# Binding a nuclear transport factor 2 family protein

How does a small protein hold on to a surface that mixes exposed backbone, greasy patches and charged side chains? Backbone needs hydrogen-bond partners, hydrocarbon needs covering, and any charge taken out of water needs compensating. That is the problem posed by our target, a nuclear transport factor 2 family protein from Hymenobacteraceae.

The target sequence is: MKKLFLIPFLLICGYSSVGQTISELDSLGVMDAVKSVFQNFEKPNYSSFQKIAADDIWCLICNSGKPPVAASQYIDSRTFYEKLLKTIAVSADWQRAITSKEINLHRENQAEITAFITTWKAEEYAPRHEGSQLGIRFRKVNGVYLFSGIETVP

We start from this 66-residue minibinder, a short strand followed by two helices: GKVREVDEKDPIVEKHKLWLEMLNTGYKLYAALNGGKPADEETAKELFELFKKLFRAFMKAKRAAQ

Modelled complex:
Amino acid sequence: MKKLFLIPFLLICGYSSVGQTISELDSLGVMDAVKSVFQNFEKPNYSSFQKIAADDIWCLICNSGKPPVAASQYIDSRTFYEKLLKTIAVSADWQRAITSKEINLHRENQAEITAFITTWKAEEYAPRHEGSQLGIRFRKVNGVYLFSGIETVP
Amino acid sequence: GKVREVDEKDPIVEKHKLWLEMLNTGYKLYAALNGGKPADEETAKELFELFKKLFRAFMKAKRAAQ
């Protein structure tokens, strides 16, 4: 019967894996998480950061002094906070993301949603430049979306 | 602001996926050339050709995302 408890949603959206889109509740949860990340990066506090972040942060833009290994782009959240947060927070990509009006949510899997936030629109950076996004990844843990990754998409 | 859901066929998602594949291929190429042994030239040539294909696909997807 618990399987059937989910049936109303799946019947409306289809019972296939395509029916695992972003519900209104998930969309609101992710947008609340985005707001919390923006607030924490603006006024950093480790205790608050621990409450909104996963234990490990996927960070493609986190240069650790050697070429990143594609299979392992994670750093622990404490290291991210101590070494990288302030640098990211003052970056042009970040500063544009926090005022952006274009956010595209993509479900990566059952537990993870990425917010792609437009940082430069077409031609804004330069003539014929197609624009770029900042990606912030969230993982749902115990009903709450936690900051779990960050990347740029040129 | 506007918030919308995008799927795997959206140009933004396609561009992102190709970008990650390019970076991963670039890593493998770097490793083939600098892995602490004589360079694996055959593997490096194959990876470089793949990187070029991915770059062209990425640029196409990037233009479509606009």

All the structures and binding effects we discuss come from computation, and none has been measured. Every replacement is in the binder, and each mutant is made from, and compared with, the current lead.

## The binder's strand and the loop after it

We begin with arginine 4 to histidine, and the modelled interface deteriorates. The backbone still pairs with the target's Ile103 and Leu105, but histidine gives up arginine's packing and hydrogen bond with target Asn104. Side-chain reach seems to matter alongside strand pairing.

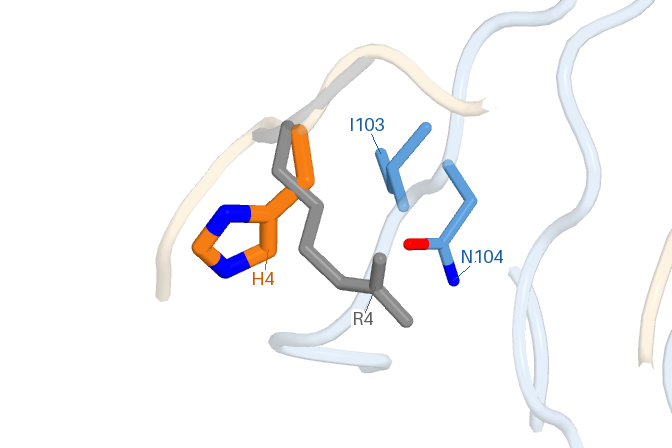
Arginine 4 to histidine beside target Ile103 and Asn104, with the old side chain gray, the new one orange and target residues blue. These views use one predicted model apiece and draw its polar contacts as dashes; the description keeps to bonds found in a majority of the models.

Lysine 2 to arginine leaves the modelled interface about as it was. Both residues bond to target Lys101 and Ile103 through the backbone, which plausibly explains the indifference.

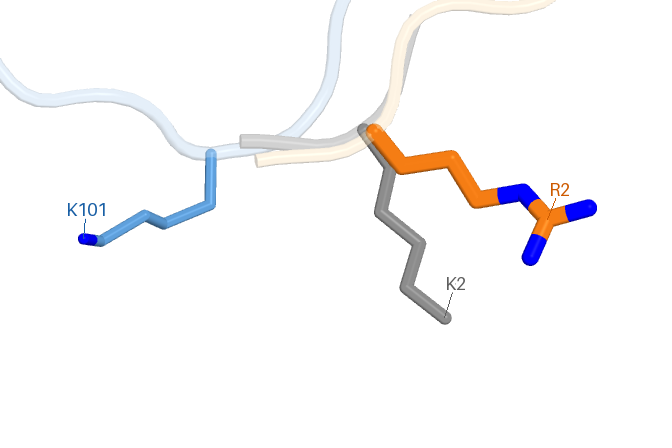
Lysine 2 to arginine, with target Lys101.

With glutamate 8 to serine, the modelled interface again holds steady. The short serine only grazes target His106, so glutamate's hydrogen bond to that ring looks dispensable.

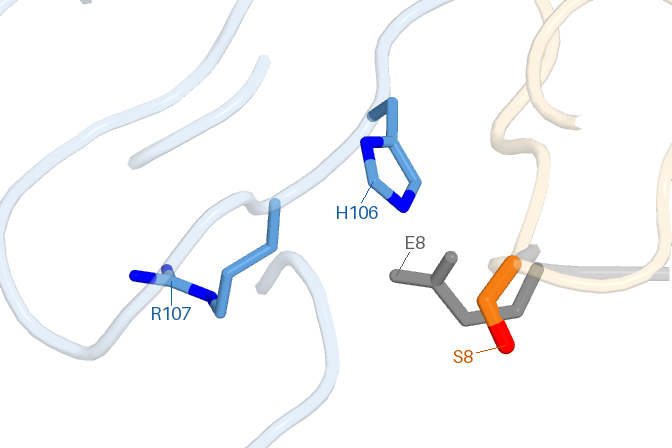
Glutamate 8 to serine, with target His106 and Arg107.

Now take glycine 1 to lysine, glutamate 8 to tyrosine and isoleucine 12 to histidine together. The modelled interface deteriorates sharply, and the binder cannot be placed reliably. Ile12 had rested on target Phe116 and Gln133, where a polar ring may fit poorly, but we cannot single out a cause.

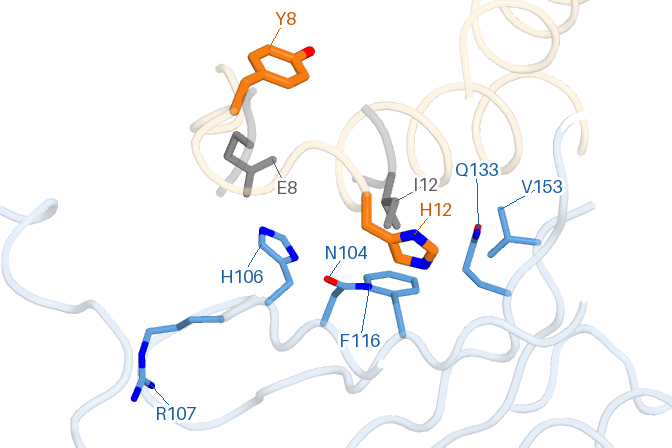
Isoleucine 12 to histidine and glutamate 8 to tyrosine, overlaid on the earlier pose near target His106, Phe116 and Gln133.

## The helices and the target's sheet

The next mutant combines histidine 16 to arginine, leucine 20 to histidine and glutamine 66 to methionine. The modelled interface improves. Arg16 keeps histidine's packing on target Phe116 and Val153 and forms salt bridges with Glu108 and Glu151, despite the target's like-charged Arg137 nearby. His20 covers target Trp58 as leucine did, while adding a hydrogen bond to Glu151. Met66 loses glutamine's bonds to the target backbone. Better partners for the acidic patch may explain the gain, and all three replacements enter the current lead.

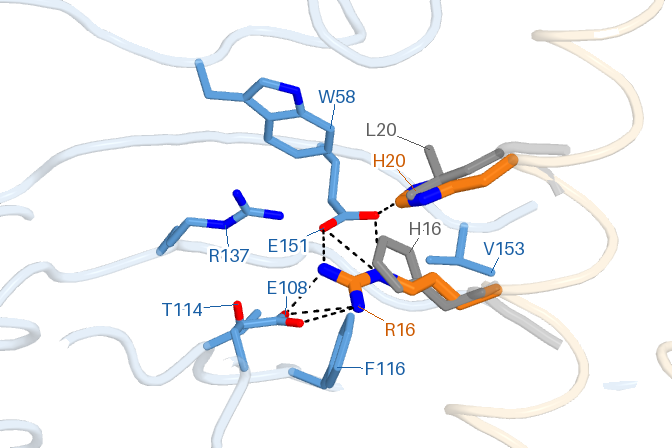
Histidine 16 to arginine and leucine 20 to histidine, with target Trp58, Glu108, Phe116 and Glu151.

What about arginine 16 to histidine, threonine 25 to valine and methionine 66 to glutamine? The modelled interface is essentially unchanged. His16 hydrogen-bonds to target Glu151, the binder's Lys17 takes up a salt bridge with Glu108, and Gln66 lies against Glu130. Position 25 makes no lasting contact either way. This hints that the retained His20 contributed to the earlier gain, though it is never tested alone.

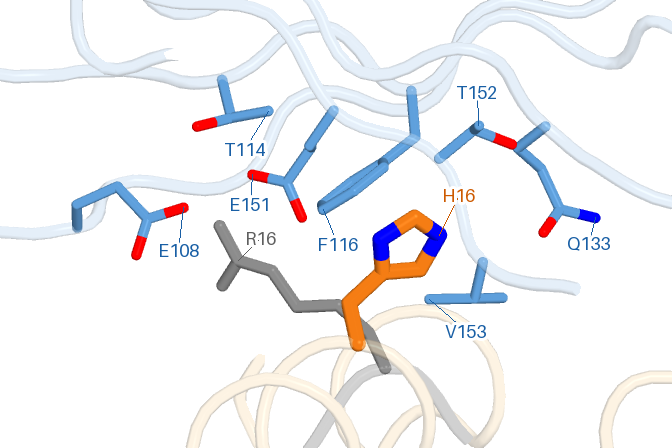
Arginine 16 to histidine, with target Glu108, Phe116, Glu151 and Val153.

When we make glutamate 5 to methionine, isoleucine 12 to valine and lysine 15 to tyrosine, the modelled interface deteriorates. Met5 loses contact with target Thr21, and the smaller Val12 no longer covers Asn104 and Phe116. Tyr15 spreads over target Val153 and Pro154 but drops lysine's hydrogen bond to Gln133. Any of these losses could contribute.

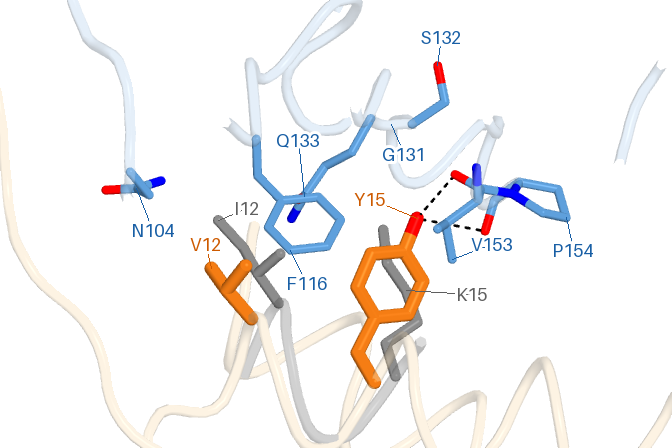
Lysine 15 to tyrosine and isoleucine 12 to valine, with target Phe116, Gln133, Val153 and Pro154.

Arginine 16 to lysine, tyrosine 27 to phenylalanine and methionine 66 to glutamate together make the modelled interface deteriorate. Lysine keeps the salt bridge to target Glu108 but loses Glu151, perhaps because it lacks arginine's broad, forked tip. Phe27 trades target Val69 for Pro68 and Ala71, and Glu66 only brushes the target. Their separate effects remain unresolved.

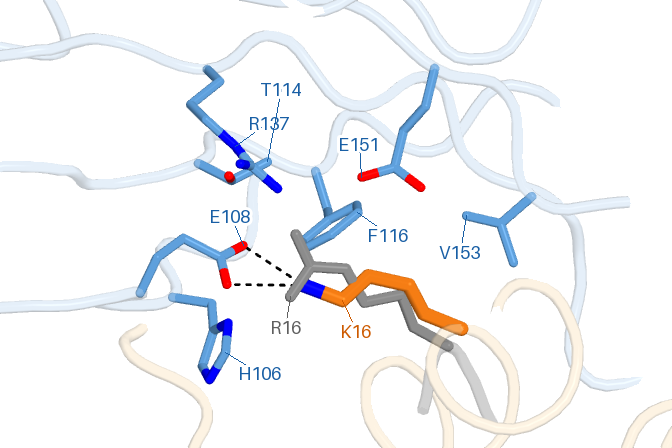
Arginine 16 to lysine, with target Glu108, Arg137 and Glu151.

With arginine 4 to phenylalanine, arginine 16 to aspartate and arginine 63 to lysine, the modelled interface deteriorates severely, leaving no dependable pose. Aspartate would face the target's Glu108 and Glu151 with a matching negative charge. Repulsion is a reasonable suspect, although the other replacements may share the blame.

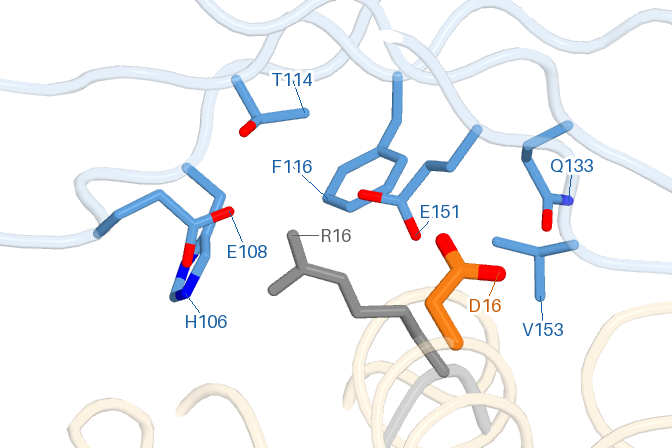
Arginine 16 to aspartate, overlaid on the earlier pose near target Glu108, Phe116 and Glu151.

Then come valine 13 to histidine, lysine 15 to tryptophan and arginine 63 to tryptophan. The modelled interface deteriorates by a wide margin. Locally things look attractive: His13 adds a hydrogen bond to target His106, Trp15 covers Gly131 through Gln133, and Trp63 still rests on Glu130. Yet the binder's Ile12 comes away from target Asn104 and Phe116, so the added bulk may disturb its neighbours' fit.

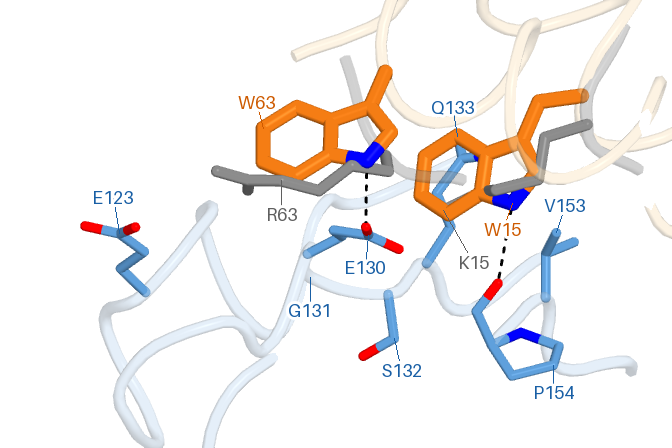
Lysine 15 to tryptophan and arginine 63 to tryptophan, with target Glu130, Gln133 and Pro154.

## Around the target's Glu130 and Gln133

Lysine 15 to asparagine, on its own, improves the modelled interface. Asparagine keeps the hydrogen bond to target Gln133 while giving up lysine's other contacts. The binder's Ile12 backbone now bonds to Gln133 too, and its Trp19 and Phe58 settle on target Val153. A compact polar residue may leave room for these neighbours. Asn15 joins the current lead.

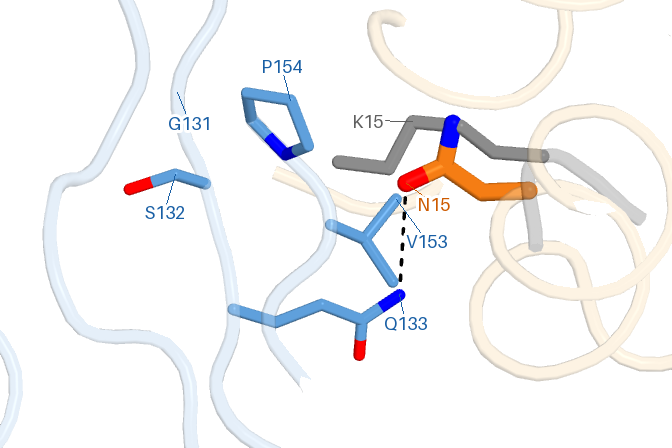
Lysine 15 to asparagine, with target Gln133, Val153 and Pro154.

After lysine 62 to tryptophan, the modelled interface deteriorates. Lysine lay along target Glu130 and donated hydrogen bonds to the backbone of Gly131 and Pro154. The rigid indole only skims His129 and Glu130, suggesting that this spot suits a slender, flexible donor.

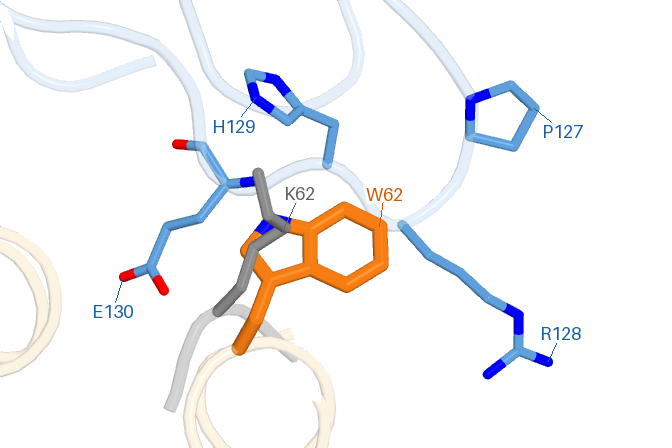
Lysine 62 to tryptophan, with the old binder overlaid on the new pose near target His129 and Glu130.

## The target's proline-rich loop and the strand edge

Here is tyrosine 27 to phenylalanine by itself, and the modelled interface improves. The binder shifts, and the ring moves from target Pro68 onto Gly65, Lys66 and Pro67. Elsewhere, the binder's Asn15 switches its hydrogen bond from target Gln133 to Glu130. Without a hydroxyl to satisfy, the ring may sit more easily against this loop. We carry Phe27 forward, noting that the same replacement appeared earlier in a poorer mutant, with different companions and a different background.

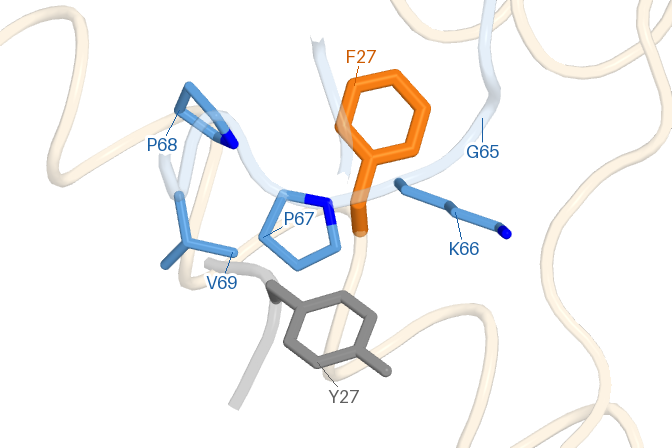
Tyrosine 27 to phenylalanine, with target Gly65, Lys66, Pro67 and Pro68.

One turn away, asparagine 24 to serine makes the modelled interface deteriorate. Serine appears too short to keep asparagine's contact with target Pro68. The pose moves, and the binder's Phe27 leaves target Gly65.

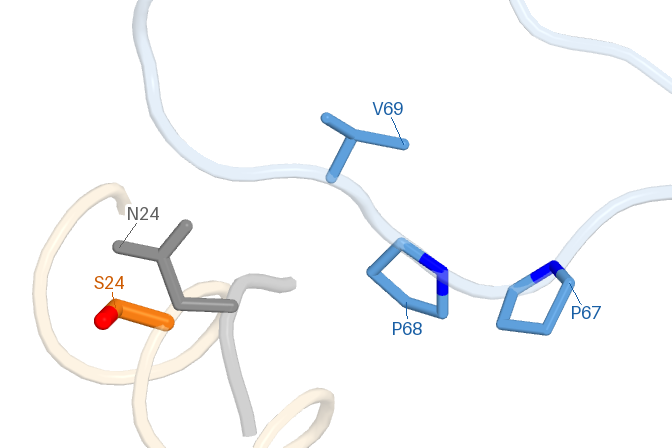
Asparagine 24 to serine, with target Pro67, Pro68 and Val69.

Glutamate 8 to glutamine makes no appreciable difference to the modelled interface. The hydrogen bond and packing with target His106 fade, and, as with serine, the loss is tolerated.

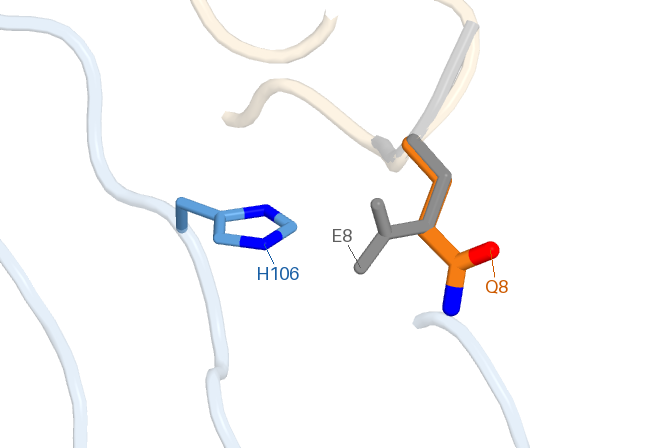
Glutamate 8 to glutamine, with target His106.

For glycine 1 to tyrosine, arginine 4 to valine and proline 38 to histidine, the modelled interface deteriorates greatly. Tyr1 finds new packing on target Met31, Lys35 and Ile103, but Val4 loses Asn104, His38 loses Lys66, and the binder shifts. The loss at Asn104 echoes the histidine mutant at position 4, without proving the cause here.

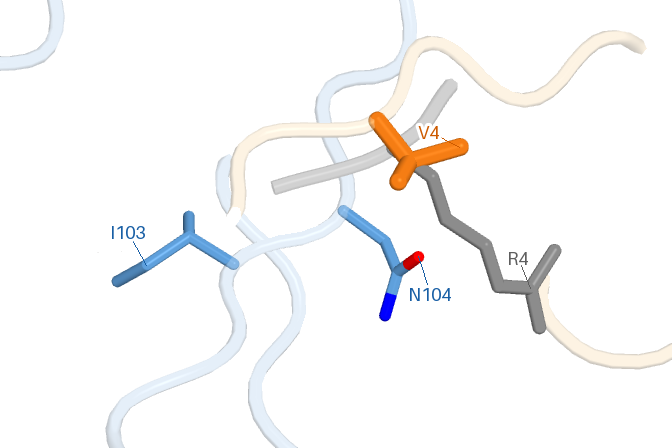
Arginine 4 to valine, with target Ile103 and Asn104.

With phenylalanine 27 to glycine, the modelled interface deteriorates. Nothing replaces the ring against target Gly65, Lys66 and Pro67, and the binder's Asn24 and Lys28 lose their proline contacts as the pose changes. The ring seems to steady this region, and glycine may also loosen the helix.

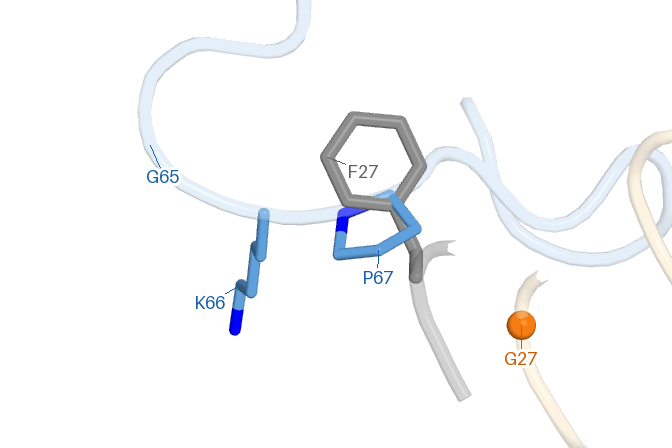
Phenylalanine 27 to glycine, with target Gly65, Lys66 and Pro67.

## What this target wants

The best design carries Asn15, Arg16, His20, Phe27 and Met66. Its modelled interface is confidently placed and far better than the starting one.

Its sequence is: GKVREVDEKDPIVENRKLWHEMLNTGFKLYAALNGGKPADEETAKELFELFKKLFRAFMKAKRAAM

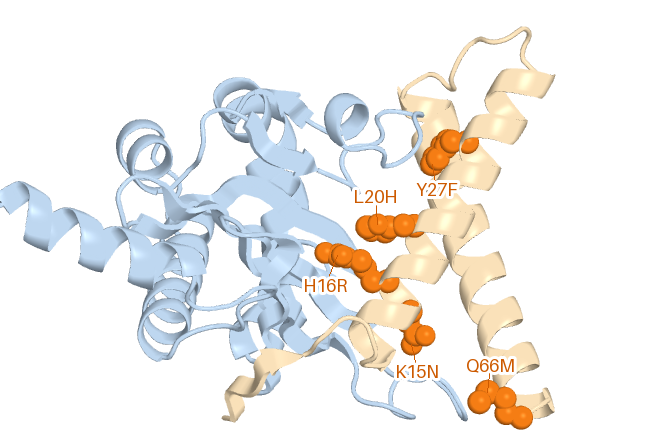
The final complex, with the target pale blue, the binder pale orange and side chains that differ from the start shown as orange spheres.

The predictions favor a binder strand paired with target Ile103 and Leu105, with arginine at position 4 reaching Asn104. On the first helix, they favor isoleucine at 12 over target Phe116 and a compact polar residue at 15. The target's acidic patch suits arginine or histidine at binder position 16, and histidine at 20 can serve both Glu151 and Trp58. Against the target's proline-rich loop, they favor phenylalanine at 27, supported by asparagine at 24.

On the second helix, lysine is preferred to tryptophan at 62, although it has no steady contact in the final pose, where the binder's Arg63 pairs with target Glu123 and Glu130. Positions 2 and 8 tolerate the single replacements tried.

The predictions argue against trimming positions 4, 24 and 27. More tentatively, because the evidence comes from combined replacements, they argue against changing Ile12, putting a large aromatic at 15, or presenting a negative charge at 16.